An exposed patch of strands and loops poses a mixed chemical problem. At this site on a DUF3823 domain-containing protein from Prevotellaceae, nonpolar side chains lie among lysines and acidic residues, and a binder has to make up for the water it strips from any charge it covers. The binder here is a nanobody (VHH).

Target sequence: MKRIPPYIDKVKKAMLLLAVLLPLAASCSYNEEIETCNVSVRLIYPPGSIDPYEGARVEMKDATGSIFVDSTDADGVAHFAVPAGIYDINSSTTRITTDWRYFFNGVKSMNIISRDSTNRLELKLVMSKKKNWH

Starting nanobody: EVQLVESGGGLVQPGGSLTLSCAASGFTFSKDAMAWYRQAPGKKRELVAGILRDGNTDFMDSVKGRFTISRDNAKNSVYLQMNSLRAEDTAVYYCATDLYPNDPDKEVWGQGTLVTVSS

A model of the two together, with the target as the first chain:
């Protein structure tokens, strides 16, 4: 019983060659296993200003200009999973109360994120305020 | 006293090259990361290039393939080789190091060196 035509045999040989070439090409192209590091950024508010709160915006900017954004948890800590590298970190938030708008800003350059570190960072904030319009 | 001192800035024509140096004193390089930042007039300081503790390098996209970074731990120095310079590369260049990674109030910066790319 001759059940395997020459064309099917040709296709199997081509697929085998592609399979061999594909591992070589993948090995030569790149190993795109992007490892991420866990990072925590604690916002440090001025003494006596306010307690840490959930929902403050935190940005991490890498060398390429890519921006990673997260919001703080109830303890005032933002959490990231980002590649190792050098990051600039900033936070700029506003809190509005009955009588006042409060502005909290912080910037820190040269934050090194690595696999061999706990990557627990603190970002010191400066507060300003303006009266609400009534 | 801990210091970083940049040198090698100057006036160069478009397409030209410069090598910036950053010499450290008051401490010894070891596994510290080093980076170059730049600030053009009226613009924010931006990360240009860095060399990490493991020796890997990072570059901003606009300088990839034109700039290289190296470190000589024996001379406590880091170098930025800038090739194919463009007018947009005009800025004060600062070096920085990760000497106090757990202190958010302490950053170690040089005083800067001016690079002007103009015909």
């Amino acid at each position: 019983m001759k059940r395997i035509p020459p064309y099917i045999d040709k296709v199997k040989k081509a697929m085998l060659l592609l399979a061999v070439l594909l591992p070589l090409a993948a090995s030569c192209s790149y190993n795109e296993e992007i490892e991420t590091c866990n990072v925590s950024v604690r916002l440090i508010y001025p003494p006596g200003s306010i307690d840490p709160y959930e929902g403050a915006r935190v940005e991490m900017k890498d060398a390429t200009g890519s921006i990673f954004v997260d919001s703080t948890d109830a303890d005032g800590v933002a959490h990231f999973a980002v590649p190792a590298g050098i990051y600039d970190i900033n936070s700029s938030t506003t809190r509005i109360t009955t009588d006042w708008r409060y502005f909290f800003n912080g910037v820190k350059s040269m934050n090194i994120i690595s696999r061999d570190s706990t990557n627990r960072l603190e970002l010191k904030l400066v507060m300003s305020k303006k009266k609400n319009w009534h | 006293e801990v210091q970083l001192v940049e040198s090698g800035g100057g006036l160069v024509q478009p397409g030209g090259s410069l090598t910036l140096s950053c010499a450290a004193s008051g401490f010894t390089f070891s596994k510290d990361a080093m980076a170059w930042y730049r600030q053009a007039p009226g613009k924010k300081r931006e990360l240009v290039a860095g060399i990490l503790r493991d020796g890997n390098t990072d570059f901003m996209d606009s300088v990839k393939g034109r700039f290289t970074i190296s470190r000589d731990n024996a001379k406590n120095s880091v170098y930025l080789q800038m090739n194919s310079l463009r007018a947009e590369d005009t800025a004060v260049y600062y070096c920085a190091t990760d000497l106090y990674p757990n202190d958010p109030d302490k950053e170690v910066w040089g005083q800067g060196t001016l690079v002007t790319v103009s015909s």

All structures and outcomes below are computed rather than measured, and real binding may differ. Residues are numbered sequentially along each chain, not by an antibody scheme. Each step changes the nanobody and is compared with the working design, the best so far. At first that is the starting sequence, which has no reliable placement on the target.

## Step 1: A33W/L52S/E107Y

What does A33W/L52S/E107Y, with a change in each of the three binding loops (CDRs), do?

Prediction: It ranks worse. Neither version settles convincingly on the target, so contacts cannot explain the difference.

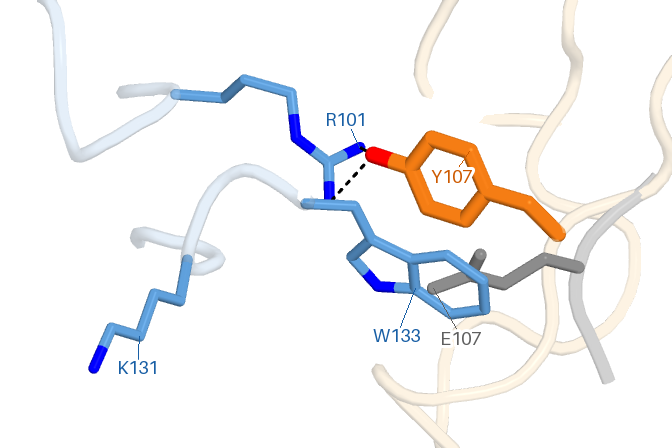
E107Y in superimposed designs, with the old side chain gray, the new one orange, and target residues R101, K131 and W133 blue. Here and below, any dashes link polar atoms that lie close in one sampled model; the text goes by what most predictions agree on, which may be fewer bonds.

## Step 2: D98Y

How does D98Y, an aromatic ring in place of a CDR3 acid, fare?

Prediction: It is expected to hurt. The binding geometry is still uncertain and offers no explanation.

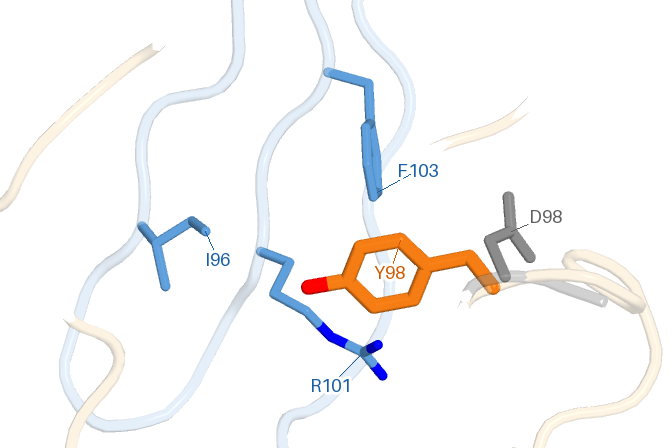
D98Y in superimposed designs, with target residues I96, R101 and F103.

## Step 3: D98S/P104R/D105I

What if D98S/P104R/D105I makes CDR3 less acidic?

Prediction: The combination is computed to be unfavorable. Again there is no dependable interface to interpret, and the starting sequence remains the working design.

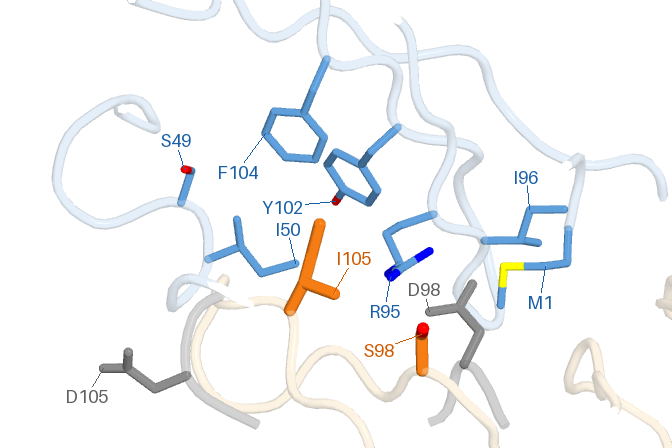
D105I and D98S in superimposed designs, with target residues including I50, R95, I96 and Y102.

## Step 4: D58V

What follows when D58V replaces a CDR2 acid with valine?

Prediction: The variant is expected to be a stronger binder and becomes the working design. The nanobody now takes a defined position, with V58 against target A63 and I86. These nonpolar side chains offer a carboxylate nothing in return for lost water, which probably explains why valine suits them better.

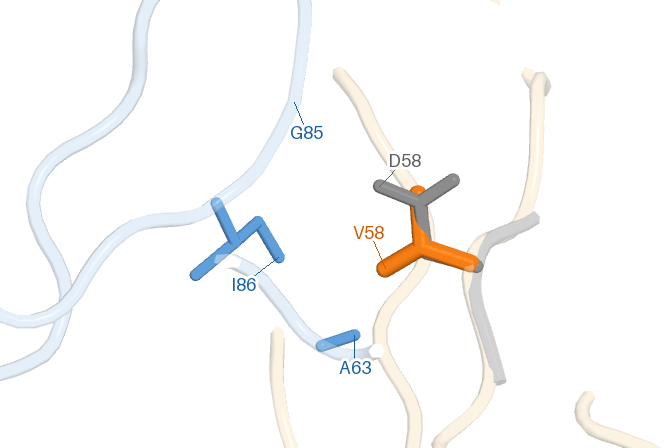
D58V with target residues A63, G85 and I86.

## Step 5: A33F/V58D/F59Y

How does A33F/V58D/F59Y, spanning CDR1 and CDR2, compare?

Prediction: It ranks far worse. In the working design, A33 rests on target I112, V58 on A63 and I86, and F59 grazes A63 and T64. The variant has no reliable placement. Restoring aspartate probably contributes, given step 4, but the changes are not separated here.

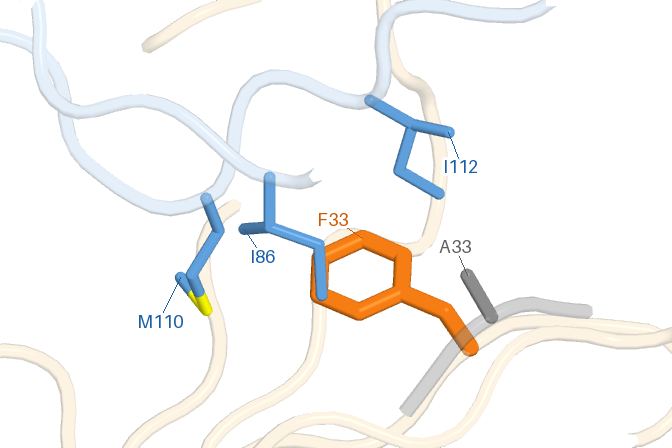
A33F with target residues I86, M110 and I112.

## Step 6: A33F

What does A33F do alone?

Prediction: It is computed to be strongly unfavorable. This change is enough to unsettle the whole complex. Alanine meets target I112 with just a methyl group, so there is probably too little room for a phenyl ring.

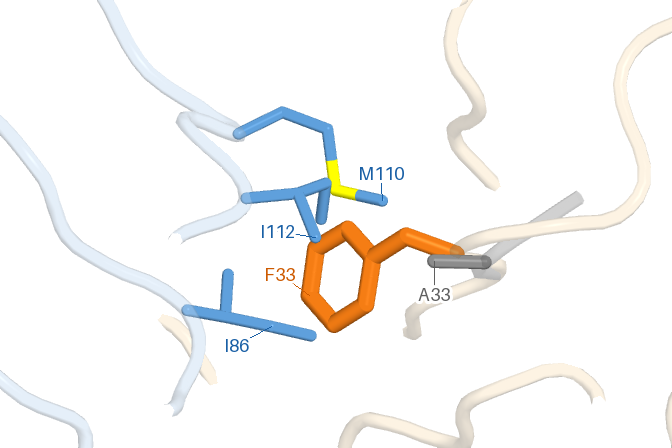
A33F in superimposed designs, with target residues I86, M110 and I112.

## Step 7: A33F/F59Y/D103P

What happens with A33F/F59Y/D103P, which includes a new CDR3 proline?

Prediction: A much weaker binder is expected. Binder D103 only brushes target K108 beforehand, and afterward no contacts can be trusted. A33F could account for the decline, so little is learned about the other changes.

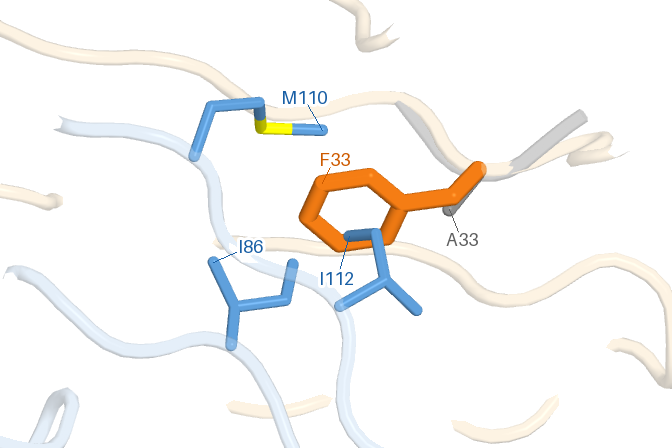
A33F in superimposed designs, beside target I86, M110 and I112.

## Step 8: V58S

How does the small, polar serine of V58S fare?

Prediction: It ranks worse. Where valine lies against target A63 and I86, serine only skims A63, and binder D98 also loses its contact with target I112. Being uncharged is apparently not enough at position 58, where nonpolar surface seems to matter.

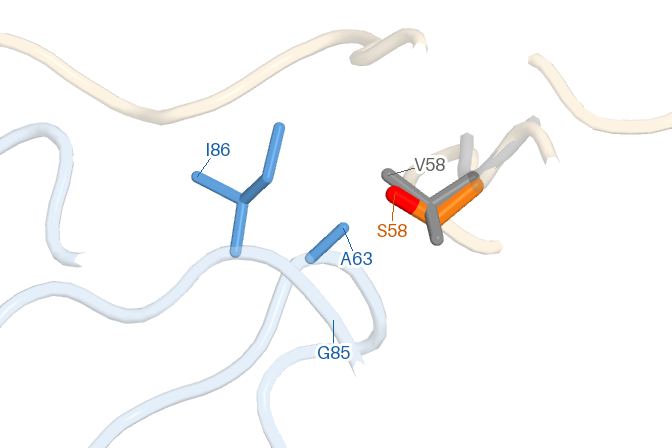
V58S with target residues A63, G85 and I86.

## Step 9: R53F/D54N/P104A

What is the effect of R53F/D54N/P104A, in CDR2 and CDR3?

Prediction: It is expected to hurt badly, and the placement becomes uncertain. Binder R53 and D54 have no consistent target partner, whereas P104 sits against target K108 and K124. Losing proline's contacts or its stiffening of the loop is a plausible cause, although the CDR2 changes could act indirectly.

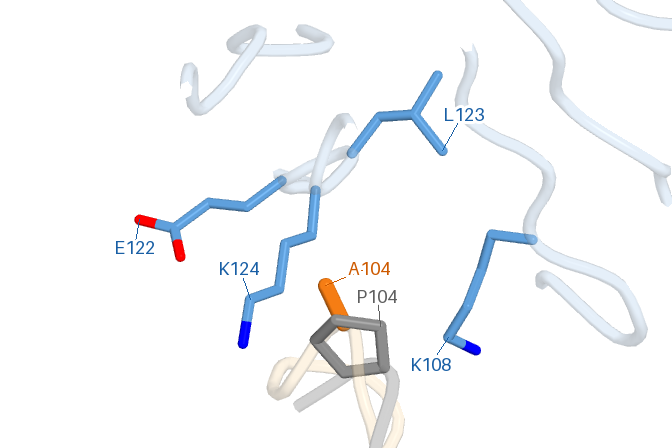
P104A with target residues K108, E122, L123 and K124.

## Step 10: A33W/F59W/A96F

What if A33W/F59W/A96F enlarges a side chain in every CDR?

Prediction: The result ranks far worse, with no clear binding geometry. Binder A33 and A96 normally nestle against target I112 and M110 respectively, while F59 only grazes A63 and T64. Crowding at the alanine positions is likely, but no single change can be blamed.

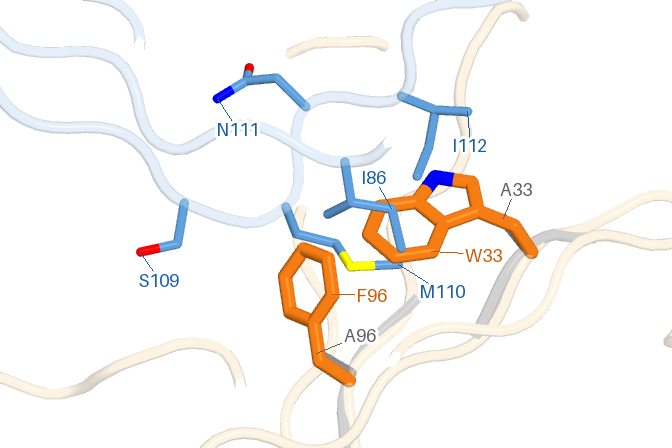
A33W and A96F in superimposed designs, with target residues including I86, M110 and I112.

## Step 11: D98F

How does the design respond to D98F in CDR3?

Prediction: The change is computed to be highly unfavorable. Binder D98 forms a salt bridge with target K108 and lies against M110 and I112, whereas the variant cannot be placed reliably. Phenylalanine cannot pair with lysine and may be too bulky. Tyrosine also ranks worse here in step 2.

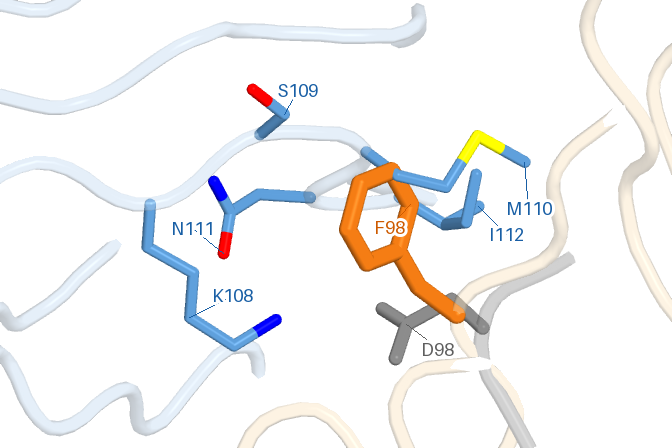
D98F in superimposed designs, with target residues including K108, M110 and I112.

## Step 12: V58Y/F59Y/N102D

What comes of V58Y/F59Y/N102D, with tyrosines in CDR2 and an acid in CDR3?

Prediction: It ranks better, and all three changes enter the working design. Y58 covers target G85 and I86 instead of A63 and I86, while binder L52 trades target G85 for I112. A flat ring may lie well over glycine's exposed backbone. Y59 keeps the faint contact with target A63 and T64, and D102 gives up asparagine's light touch on target R120, L121 and E122. This step alone cannot apportion the gain.

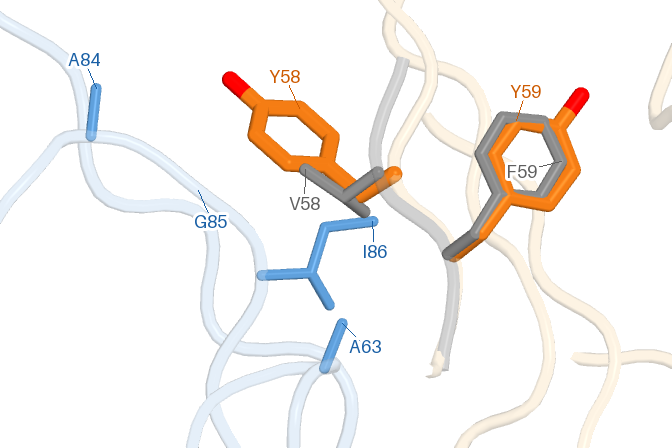
V58Y and F59Y with target residues A63, A84, G85 and I86.

## Step 13: Y58V/Y59V/T97L

How do the branched, nonpolar side chains of Y58V/Y59V/T97L compare?

Prediction: This variant is expected to be a far weaker binder. Before the changes, Y58 covers target G85 and I86, Y59 brushes A63 and T64, and T97 in CDR3 just reaches M110. Afterward the complex is poorly defined. Since V58 supports a defined interface in step 4, suspicion falls on Y59V, T97L or the combination.

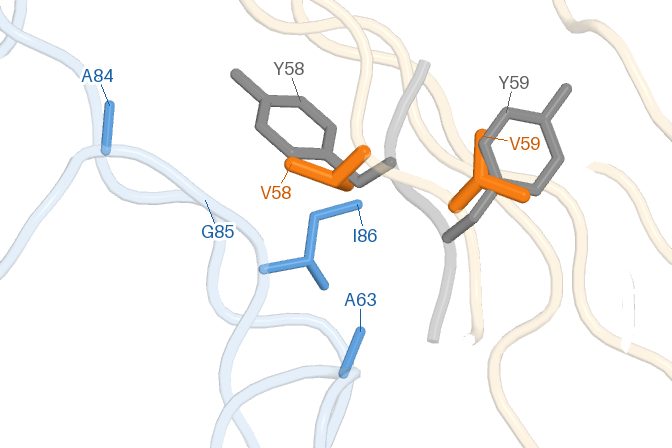
Y58V and Y59V with target residues A63, A84, G85 and I86.

## Step 14: Y58D

What does Y58D, a return to the starting residue, do in this setting?

Prediction: It ranks far worse. D58 touches target A63 but leaves G85 and I86, and binder L52 shifts from target I112 back to G85. A new salt bridge between binder E107 and target K108 does not make up the difference. As in step 4, a charge seems poorly suited to this nonpolar patch.

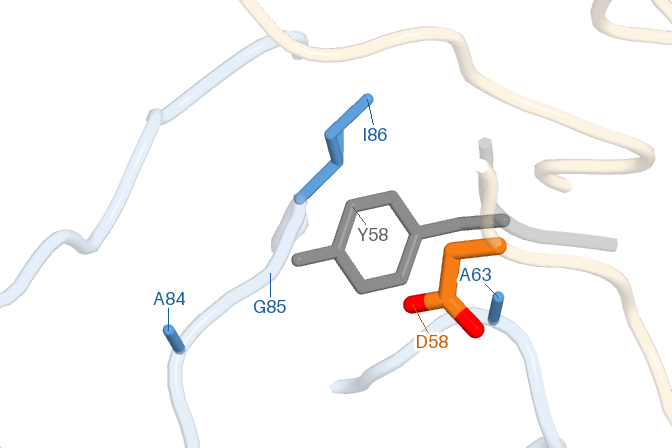
Y58D with target residues A63, A84, G85 and I86.

## Step 15: Y58V

What is the effect of Y58V by itself?

Prediction: It is expected to hurt, so the working design keeps tyrosine. Valine returns to target A63 and I86, and binder L52 picks up target G85. With Y59 and D102 present, tyrosine is preferred, perhaps for its broader surface. Valine costs less than aspartate, consistent with its keeping a nonpolar contact with I86.

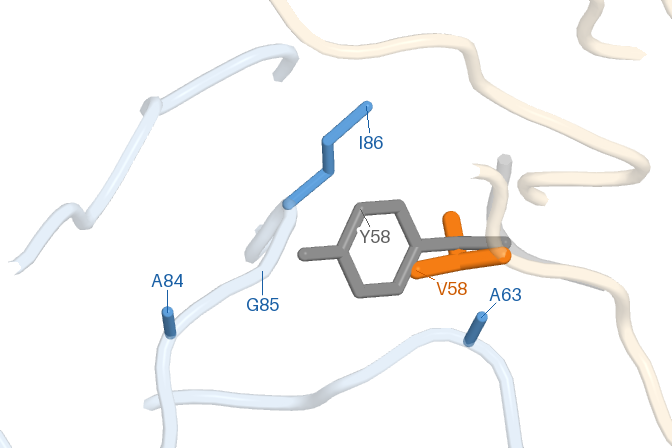
Y58V with target residues A63, A84, G85 and I86.

## Step 16: D32Y/Y58V/Y59F

What happens when D32Y/Y58V/Y59F pairs a CDR1 tyrosine with an earlier form of CDR2?

Prediction: The combination is computed to be favorable and is carried forward. V58 again meets target A63 and I86 in place of G85 and I86, F59 still grazes A63 and T64, and binder P104 gains contact with target E122. Position 32 has no lasting target contact as either residue. Because Y58V alone hurts, the gain presumably involves D32Y, Y59F or their interplay with valine, but the contacts do not settle how.

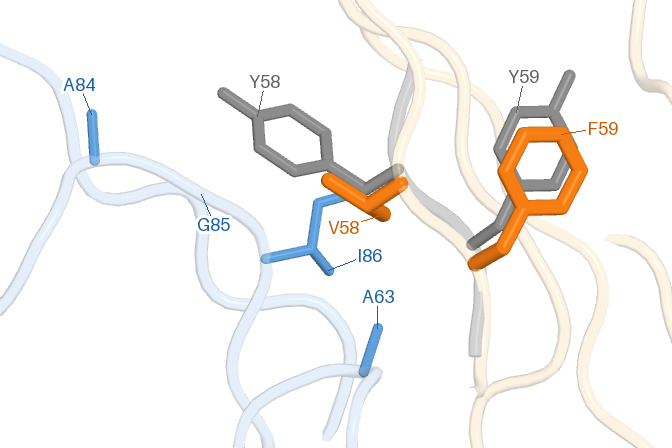
Y58V and Y59F with target residues A63, A84, G85 and I86.

## What the predictions favor

The design from step 16 is the best overall. It differs from the start by D32Y/D58V/N102D and ranks far better, with a moderately confident predicted interface.

Final nanobody: EVQLVESGGGLVQPGGSLTLSCAASGFTFSKYAMAWYRQAPGKKRELVAGILRDGNTVFMDSVKGRFTISRDNAKNSVYLQMNSLRAEDTAVYYCATDLYPDDPDKEVWGQGTLVTVSS

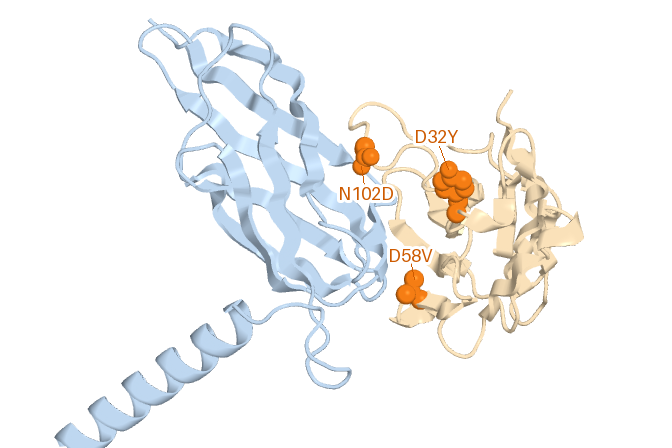
The whole final complex, with the target pale blue, the binder pale orange, and side chains that differ from the start as orange spheres.

Much of the modelled interface is nonpolar. Binder L47 and V58 cover target A63 and I86, with L52 also on I86. Binder A35 and A96 meet target M110, while A33 and D98 meet I112. The earlier salt bridge from binder D98 to target K108 is not seen in this design.

Polar and framework contacts complete the site. Binder Y37 hydrogen-bonds to target D88 and the backbone of M110, and both Y37 and binder W109 lie against target S109. Binder D61 rests on target T64. In CDR3, P104 meets target E122, D105 forms a salt bridge with target K124, and E107 lies along target K108 while hydrogen-bonding to the backbone of S109. Most of these binder positions are never changed alone, so their roles are read from the structure.

The predictions most clearly favor a side chain with nonpolar surface at binder position 58, either valine or tyrosine, that reaches target I86. Serine and aspartate are disfavored there. They also favor keeping alanine at 33 and aspartate at 98 over aromatic replacements. On the less direct evidence of combined changes, they favor keeping A96 small, P104 as proline and position 59 aromatic. Y32 and D102 accompany the best result without steady contacts of their own. Overall, the predictions favor covering the target's A63 and I86 patch, retaining acidic partners near its lysines, and avoiding added bulk opposite M110 and I112.